The target is a tail fiber assembly protein from Pseudomonas.

Target sequence: MYVQFDDETQAKIITVFSEPQDPEFWPNQGEVDEADQRYIDFLSLLTPSALVVAQAERDRLLGVAALAIAPLQDAVDLDEATDDEVALLKNWKTFRVAVNRVSQQAAYPEDIDWPVAPRLA

Starting minibinder sequence: SAFERLMANASEAQRAGLEESLEILKQPGQGRAALLKITMLSNEINHNAFRAGQPPVTLKELLEEFYEEDKDSMSQEARLFLREFIEGLPQ

In silico complex, binder last:
């Protein structure tokens, strides 16, 4: 794998190439095996962190809850909700509170116990 | 635009590959392969610019413009990831 290091110490890979490049434009070039830890470290920057993955999933679930809650809340507000709709609304609100609090879990963001969404009516 | 300035020194194949990789970057879970290809292609195209006596378009500049123009069509994971990645770039 053709790489550029950040400086002459060769401690950190900052970019990669399909072929060798002009050293006047890209100084500190080298070639490393794909098993090289510096290359593995560079590749890790090209993937979303556990925090980004957790934040994206939390945002998705909050959105799902918001869409489910809105019409149930309208039915309650109009004094038209059935007993089943009132119970479902409470379950969705309980779910939304739990989703919002996943960042408080001890293993967040690497190992999250996601709450289970209520069943839609 | 940063994209069109970069493309001034790109082959048709390089342009098509970069456009394809940028579209893939909008999807969740596809970022590593797409970013790796974007990195390599932009470096090749900037090498062409250098040989032609023209200034490079940095990867950070390219991706910042792409993010601002296309963020509404990205998944939430792609948006959060791309912001994290761009902020980590040295340039």
């Amino acid at each position: 794998m053709y790489v550029q290091f950040d400086d002459e110490t060769q401690a950190k890979i900052i970019t990669v190439f399909s072929e060798p490049q002009d050293p006047e434009f890209w100084p500190n070039q080298g070639e490393v095996d794909e098993a090289d830890q510096r290359y593995i470290d560079f590749l890790s920057l090209l993937t979303p962190s556990a925090l980004v993955v957790a934040q994206a999933e939390r945002d998705r679930l909050l959105g799902v809850a918001a869409l489910a809650i809105a019409p149930l809340q309208d039915a309650v507000d109009l004094d038209e909700a059935t007993d089943d709709e009132v119970a479902l609304l409470k379950n969705w609100k309980t779910f939304r509170v739990a989703v919002n609090r996943v960042s408080q879990q001890a293993a967040y963001p690497e190992d999250i116990d996601w709450p289970v969404a209520p069943r839609l009516a | 635009s940063a994209f069109e300035r970069l493309m001034a020194n790109a082959s048709e194949a390089q342009r098509a590959g970069l456009e394809e990789s940028l579209e893939i970057l909008k999807q969740p879970g596809q970022g590593r392969a797409a970013l790796l290809k974007i990195t390599m292609l932009s470096n090749e195209i900037n090498h062409n610019a250098f040989r032609a006596g023209q200034p490079p378009v940095t990867l950070k500049e390219l991706l910042e413009e792409f993010y601002e123009e296309d963020k509404d069509s990205m998944s939430q994971e792609a948006r959060l990831f791309l912001r994290e990645f761009i902020e980590g770039l040295p340039q």

All structures and binding changes described here are a computational model's predictions, not observations.

The first candidate changes the binder's arginine 32 to glutamine and leucine 80 to tyrosine, and it scores above the starting design. Gln32 stays against target Leu46 and Thr47, trading a backbone hydrogen bond with Leu46 for one to the backbone of Leu43. Tyr80, like the leucine, covers target Gln55 and Ala56, but its hydroxyl also allows a hydrogen bond to Asp59, which binder Gln76 gives up. Either change could explain the gain, and this candidate becomes the incumbent, the design on which further changes are made.

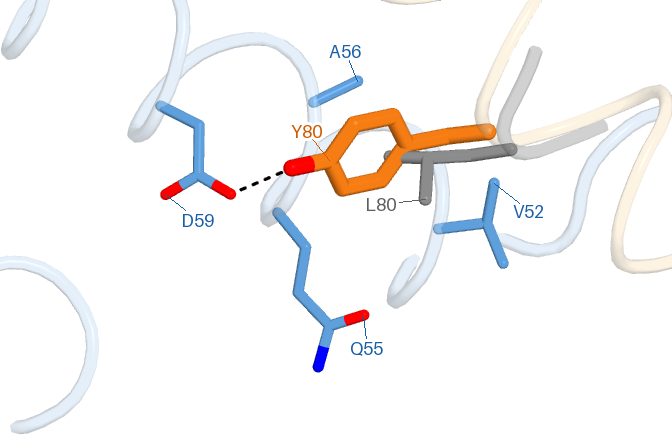
Leucine 80 to tyrosine beside target Val52, Gln55, Ala56 and Asp59, with the old side chain gray, the new one orange and target residues blue. Throughout, dashed lines are the polar contacts of just the one model drawn; only those that persist from model to model count as bonds in the text.

Changing leucine 35 to lysine and glutamate 77 to aspartate makes the design far less likely to bind, by the model. No reliable bound arrangement emerges. Binder Leu35 rests on target Leu46, whereas Glu77 only grazes the target, so a charge on the nonpolar patch is a plausible cause, though the aspartate may contribute.

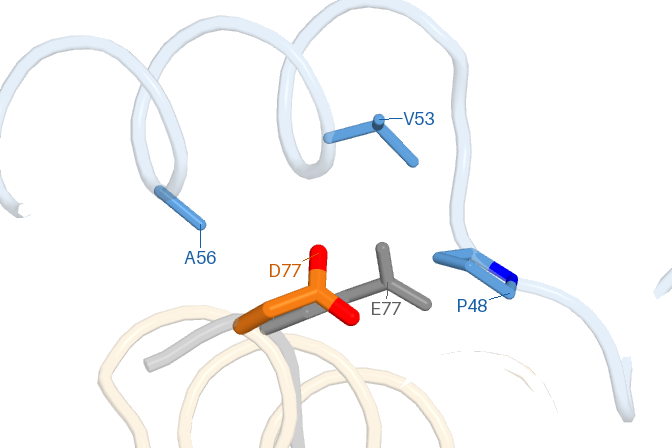
Glutamate 77 to aspartate, overlaid on the incumbent's pose near target Pro48, Val53 and Ala56.

The next candidate changes threonine 39 to aspartate and glutamate 84 to tyrosine. It scores far below the incumbent, and the model cannot place it with confidence. Binder Thr39 lies near target Thr15 and Val16, where a carboxylate might be poorly solvated. Binder Glu84 hydrogen-bonds to target Ser49, where a bulky ring might not fit.

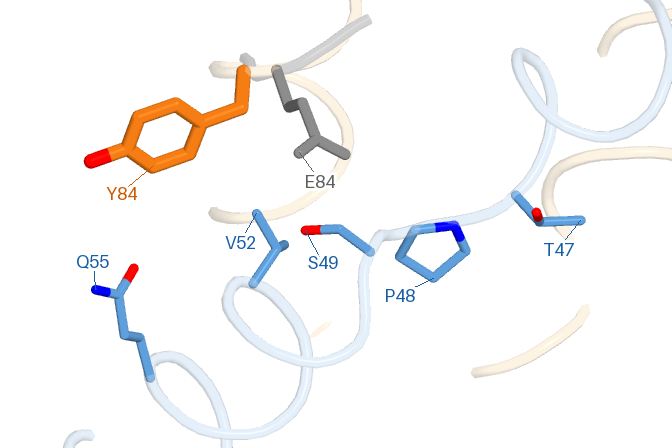
Glutamate 84 to tyrosine, overlaid on the incumbent's pose near target Pro48, Ser49 and Val52.

Four changes come together: leucine 35 to methionine, threonine 39 to isoleucine, histidine 47 to glutamine and phenylalanine 85 to tyrosine. Predicted binding is stronger. Ile39 joins Met35 and Tyr85 around target Leu46, and Tyr85 also reaches Leu45. Where the histidine simply lay against target Asp22 and Trp26, the glutamine amide hydrogen-bonds to the Asp22 backbone and to Trp26. Fuller nonpolar burial and better polar pairing may both help, and all four changes are kept.

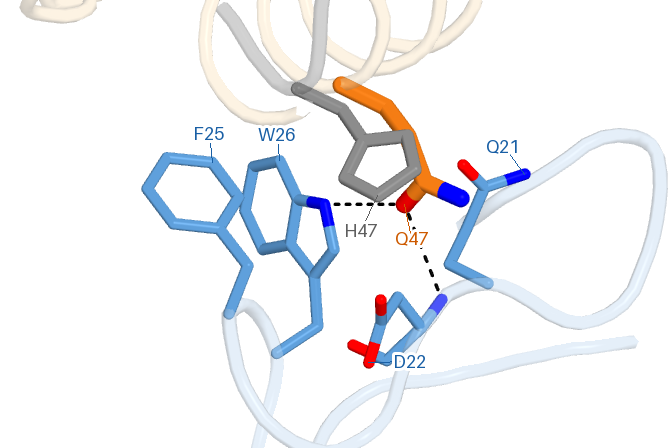
Histidine 47 to glutamine among target Gln21, Asp22, Phe25 and Trp26.

With glutamine 47 to proline and glutamate 84 to isoleucine, predicted affinity is much lower. Pro47 touches target Phe25 and Trp26 but makes none of the glutamine's hydrogen bonds, and proline tends to disrupt a helix such as this one, helix 3. Ile84 lies on target Val52 and Ala56 and loses the bond to Ser49.

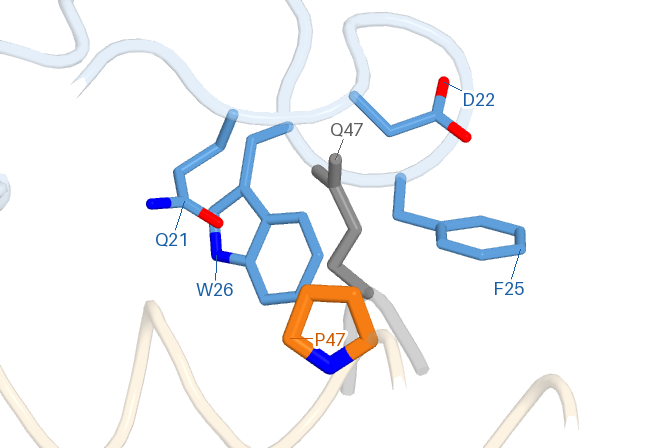
Glutamine 47 to proline beside target Gln21, Asp22, Phe25 and Trp26.

Pairing phenylalanine 81 to isoleucine with glutamate 84 to isoleucine gives far weaker predicted binding. The Phe81 ring spans target Leu46, Thr47 and Pro48, while the smaller isoleucine reaches only Pro48. Ile84 again lacks the bond to target Ser49, and binder Gln76 leaves Asp59 and Arg60, suggesting that helix 5, which carries these binder residues, sits less well.

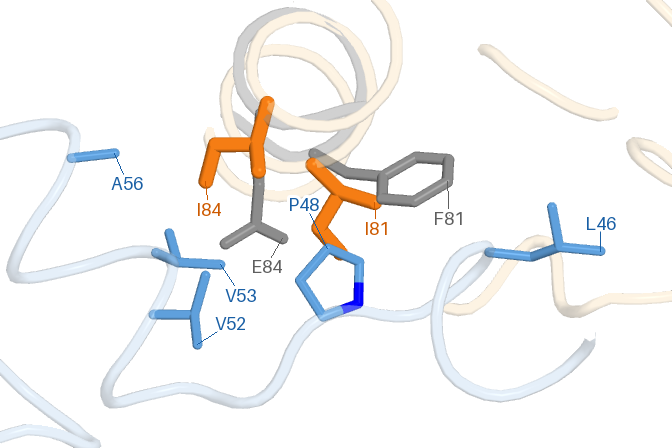
Phenylalanine 81 and glutamate 84 to isoleucine near target Leu46, Pro48 and Val52, with the old binder overlaid on the new pose.

A candidate with glutamate 77 to aspartate and tyrosine 80 to phenylalanine scores below the incumbent. Phe80 preserves the ring's packing but has no hydroxyl to offer target Asp59, and the shorter Asp77 loses contact with target Pro48. Binder Gln47 also drops its bond to target Trp26. Any of these losses could matter.

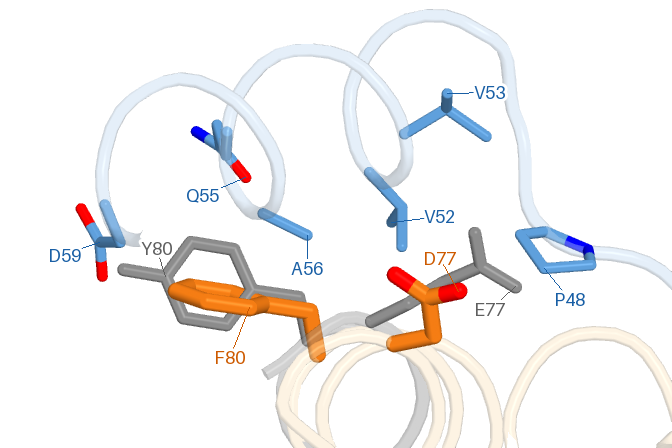
Tyrosine 80 to phenylalanine and glutamate 77 to aspartate near target Pro48, Ala56 and Asp59.

Changing methionine 35 to leucine and glutamate 84 to aspartate leaves predicted affinity about the same. Leucine covers target Leu46 as methionine does. Asp84 no longer bonds to target Ser49 and only brushes Val52, so that hydrogen bond appears dispensable. The incumbent stays, as it does after any tie.

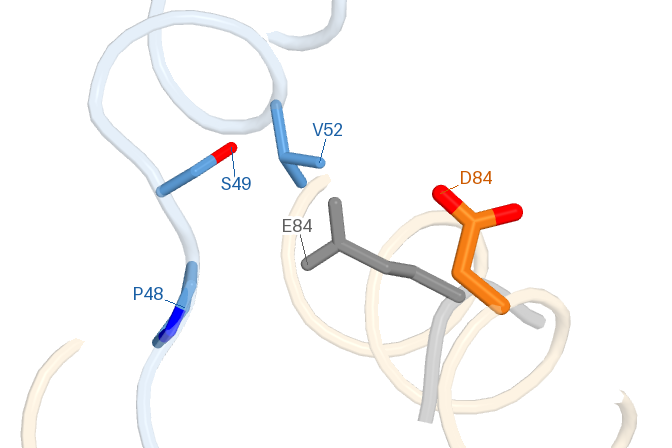
Glutamate 84 to aspartate beside target Pro48, Ser49 and Val52.

The next candidate combines methionine 35 to leucine, leucine 36 to tyrosine, isoleucine 39 to leucine and glutamate 77 to alanine. By the model, it is less likely to bind. Binder Tyr36 adds a hydrogen bond to target Tyr39, and binder Leu39 extends to target Val16 and Phe42, while Ala77 loses target Pro48. The contacts do not readily explain the decline: a richer interface need not be a better one.

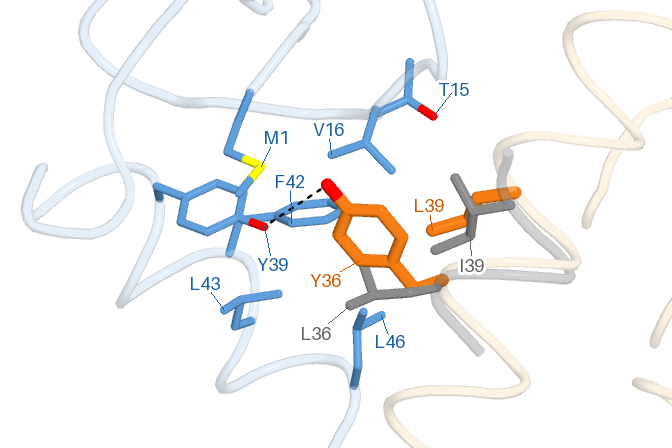
Leucine 36 to tyrosine and isoleucine 39 to leucine among target Val16, Tyr39, Phe42, Leu43 and Leu46.

After asparagine 46 to threonine and phenylalanine 81 to glutamate, predicted binding is much weaker. Binder Asn46 hardly meets the target, so suspicion falls on position 81. Glutamate puts a charge where the ring covered target Leu46 and Thr47, and it retains only Pro48. Binder Gln32, Glu77 and Tyr80 lose contacts too.

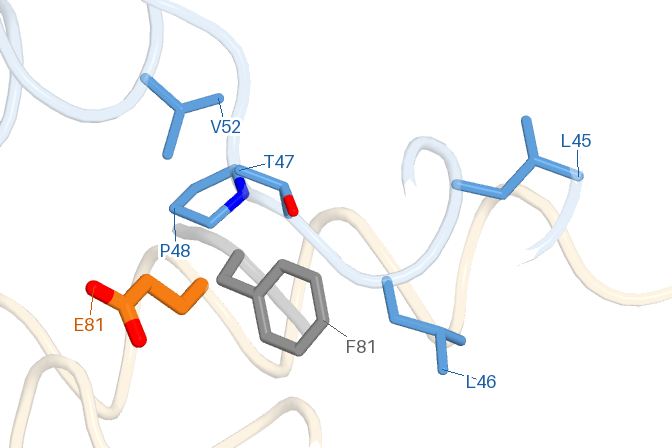
Phenylalanine 81 to glutamate beside target Leu46, Thr47 and Pro48.

A candidate carrying phenylalanine 50 to leucine and glutamate 84 to histidine scores about level with the incumbent. Leu50 still offers a nonpolar surface to target Phe25 and also meets Trp26. His84 stays on target Val52 without bonding to Ser49, again suggesting that this bond is optional.

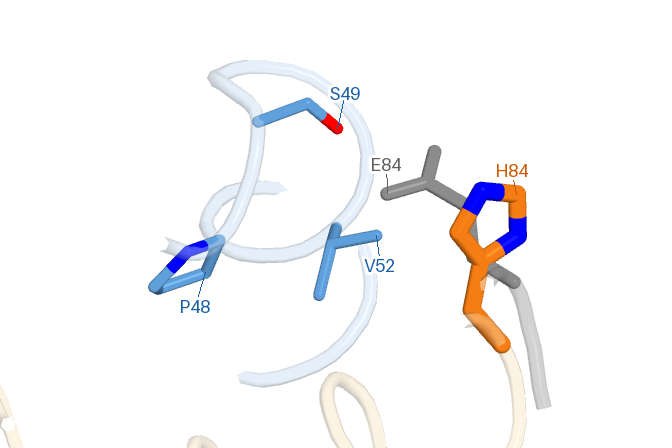
Glutamate 84 to histidine beside target Pro48, Ser49 and Val52.

Changing asparagine 46 to methionine and glutamine 47 to histidine has little effect on predicted binding. His47 gives up the glutamine's hydrogen bonds and rests on target Phe25, while Met46 settles against the Phe25 and Trp26 rings. The new packing may offset the lost bonds, or those bonds may contribute little.

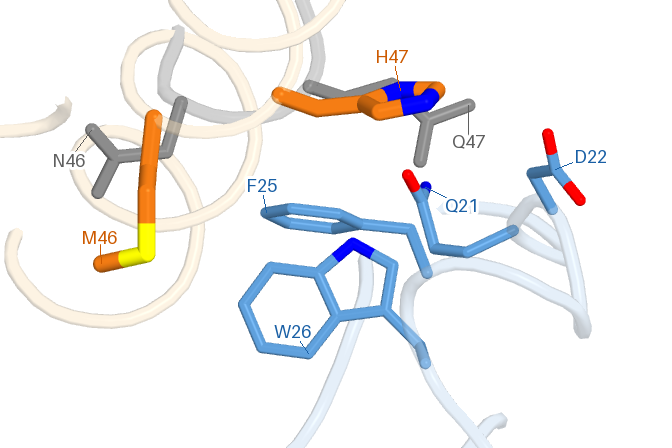
Glutamine 47 to histidine and asparagine 46 to methionine near target Gln21, Asp22, Phe25 and Trp26.

With glutamine 47 to asparagine and tyrosine 85 to phenylalanine, the model finds binding about equally likely. The shorter amide hydrogen-bonds to target Gln21, Asp22 and Trp26, and Phe85 keeps target Leu46 while losing Leu45. Both changes conserve the basic chemistry, which probably explains the tie.

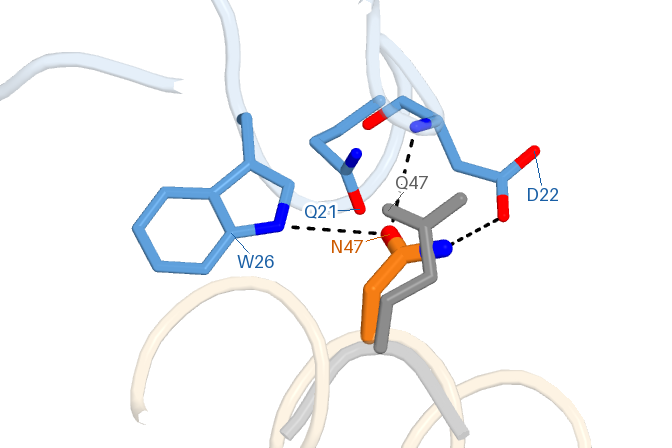
Glutamine 47 to asparagine beside target Gln21, Asp22 and Trp26.

The next candidate changes glycine 31 to isoleucine and glutamine 76 to serine, and predicted affinity is higher. Ile31 supplies a nonpolar side chain where there was none and lays it on target Pro48. The small Ser76 sits on target Ala56, leaving Asp59 and Arg60, and binder Arg79 forms a salt bridge with Asp59. The added packing, the charge pair or both may be responsible. This candidate becomes the incumbent.

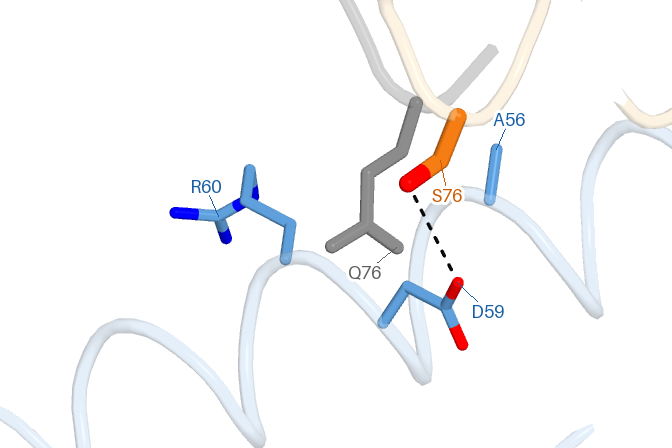
Glutamine 76 to serine beside target Ala56, Asp59 and Arg60.

Changing methionine 40 to phenylalanine and asparagine 43 to proline gives a design that scores far below the incumbent. Binder Asn43 hydrogen-bonds to target Thr15 and the Val16 backbone, while proline makes no lasting contact and may distort helix 3. Phe40 keeps target Val16 but loses the methionine's contacts with Phe17 and Ser18, and the binder shifts on the target.

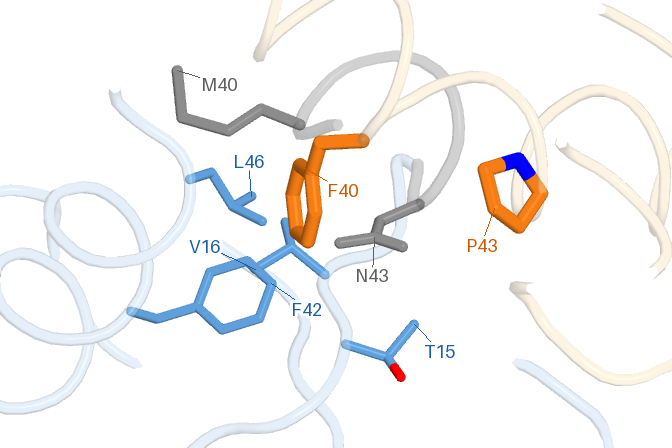
Asparagine 43 to proline and methionine 40 to phenylalanine near target Thr15 and Val16, with the old binder overlaid on the new pose.

With asparagine 43 to isoleucine and glutamate 44 to tyrosine, predicted binding is weaker. Ile43 still lies against target Phe17 and Trp26 but cannot hydrogen-bond to the strand at Thr15 and Val16. Tyr44 bonds to target Ser18 and removes a negative charge near Glu19, which looks favorable, so the lost strand bonds are the likelier cause.

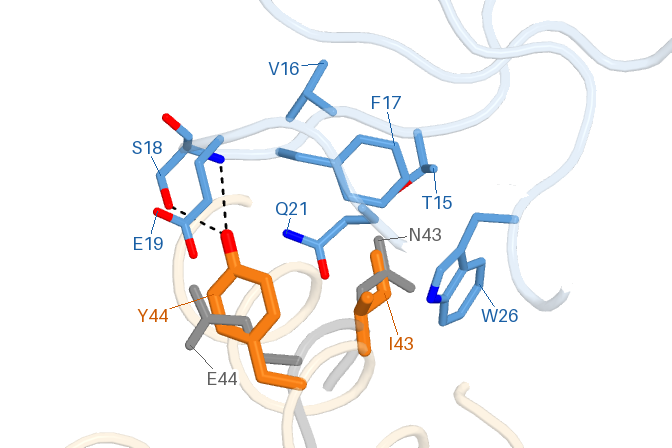
Asparagine 43 to isoleucine and glutamate 44 to tyrosine near target Thr15, Val16, Phe17, Ser18 and Glu19.

Serine 21 to alanine with phenylalanine 50 to tyrosine leaves predicted affinity essentially unchanged. Binder position 21, in helix 2, has no stable contact with the target in either form. Tyr50 loses target Glu24 but keeps a ring on Phe25, which seems sufficient.

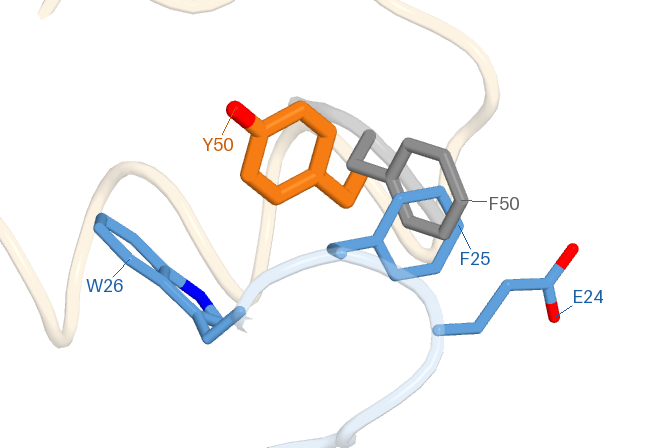
Phenylalanine 50 to tyrosine beside target Glu24, Phe25 and Trp26.

A candidate with glutamine 47 to valine and tyrosine 85 to methionine scores about the same as the incumbent. Val47 exchanges hydrogen bonds to target Gln21 and Asp22 for nonpolar contact with Trp26, so this position apparently need not be polar. Met85 covers target Leu46 without an aromatic ring.

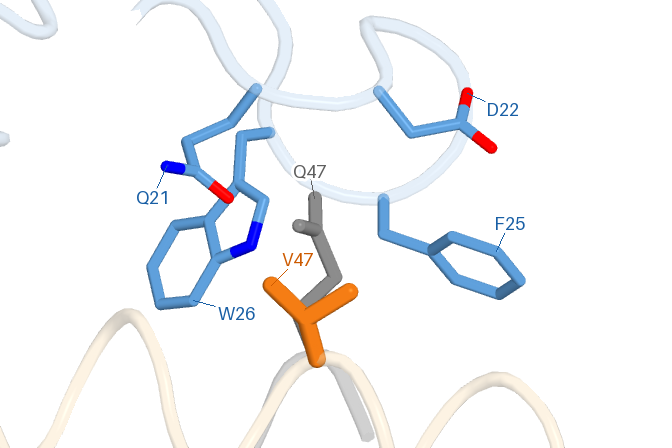
Glutamine 47 to valine among target Gln21, Asp22, Phe25 and Trp26.

Changing asparagine 43 to histidine and phenylalanine 81 to histidine leaves the design about as likely to bind, by the model. His43 loses the bond to the target's Val16 backbone but, unlike isoleucine or proline, keeps one to Thr15. His81 spans target Leu46, Thr47 and Pro48 as phenylalanine does, suggesting that a flat ring is what counts there.

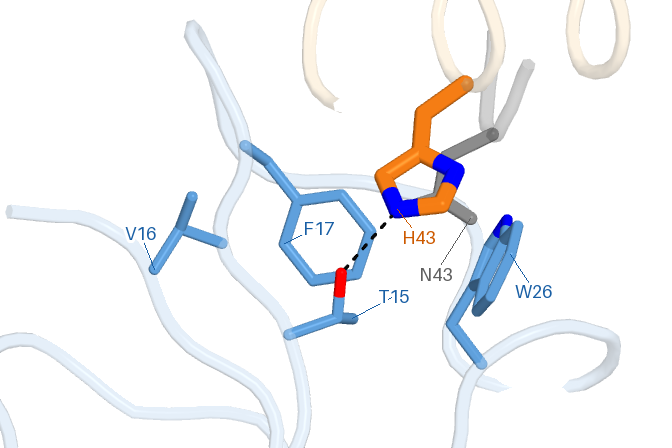
Asparagine 43 to histidine beside target Thr15, Val16, Phe17 and Trp26.

The best design overall is the incumbent that gained Ile31 and Ser76, and it also carries Gln32, Met35, Ile39, Gln47, Tyr80 and Tyr85. It scores far above the starting design, and its interface is predicted with confidence.

Final sequence: SAFERLMANASEAQRAGLEESLEILKQPGQIQAAMLKIIMLSNEINQNAFRAGQPPVTLKELLEEFYEEDKDSMSSEARYFLREYIEGLPQ

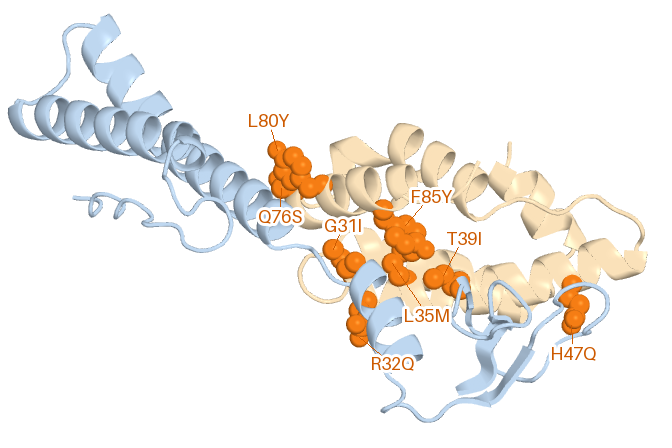
The final complex, with the target pale blue, the binder pale orange and side chains that differ from the start as orange spheres.

The predictions favor a binder that surrounds target Leu46 with nonpolar side chains at positions 35, 36, 39 and 85, and covers target Pro48 with isoleucine at 31 and a flat ring at 81. Along target Thr15 to Ser18, they favor a hydrogen-bonding side chain at binder position 43, with methionine at 40. Target Asp59 is well served by binder Tyr80 and Arg79, with a small residue at 76. Other binder positions are more permissive: 50 accepts several large hydrophobic side chains against target Phe25, 47 accepts amides, histidine or valine, and 84 accepts glutamate, aspartate or histidine.

The predictions disfavor proline in helix 3, charges at binder positions 35, 39 or 81, and isoleucine at 43 or 81. Candidates with isoleucine or tyrosine at 84, or a shortened side chain at 77, also score lower. Because every change comes with at least one other, these preferences are inferences from the pattern across candidates.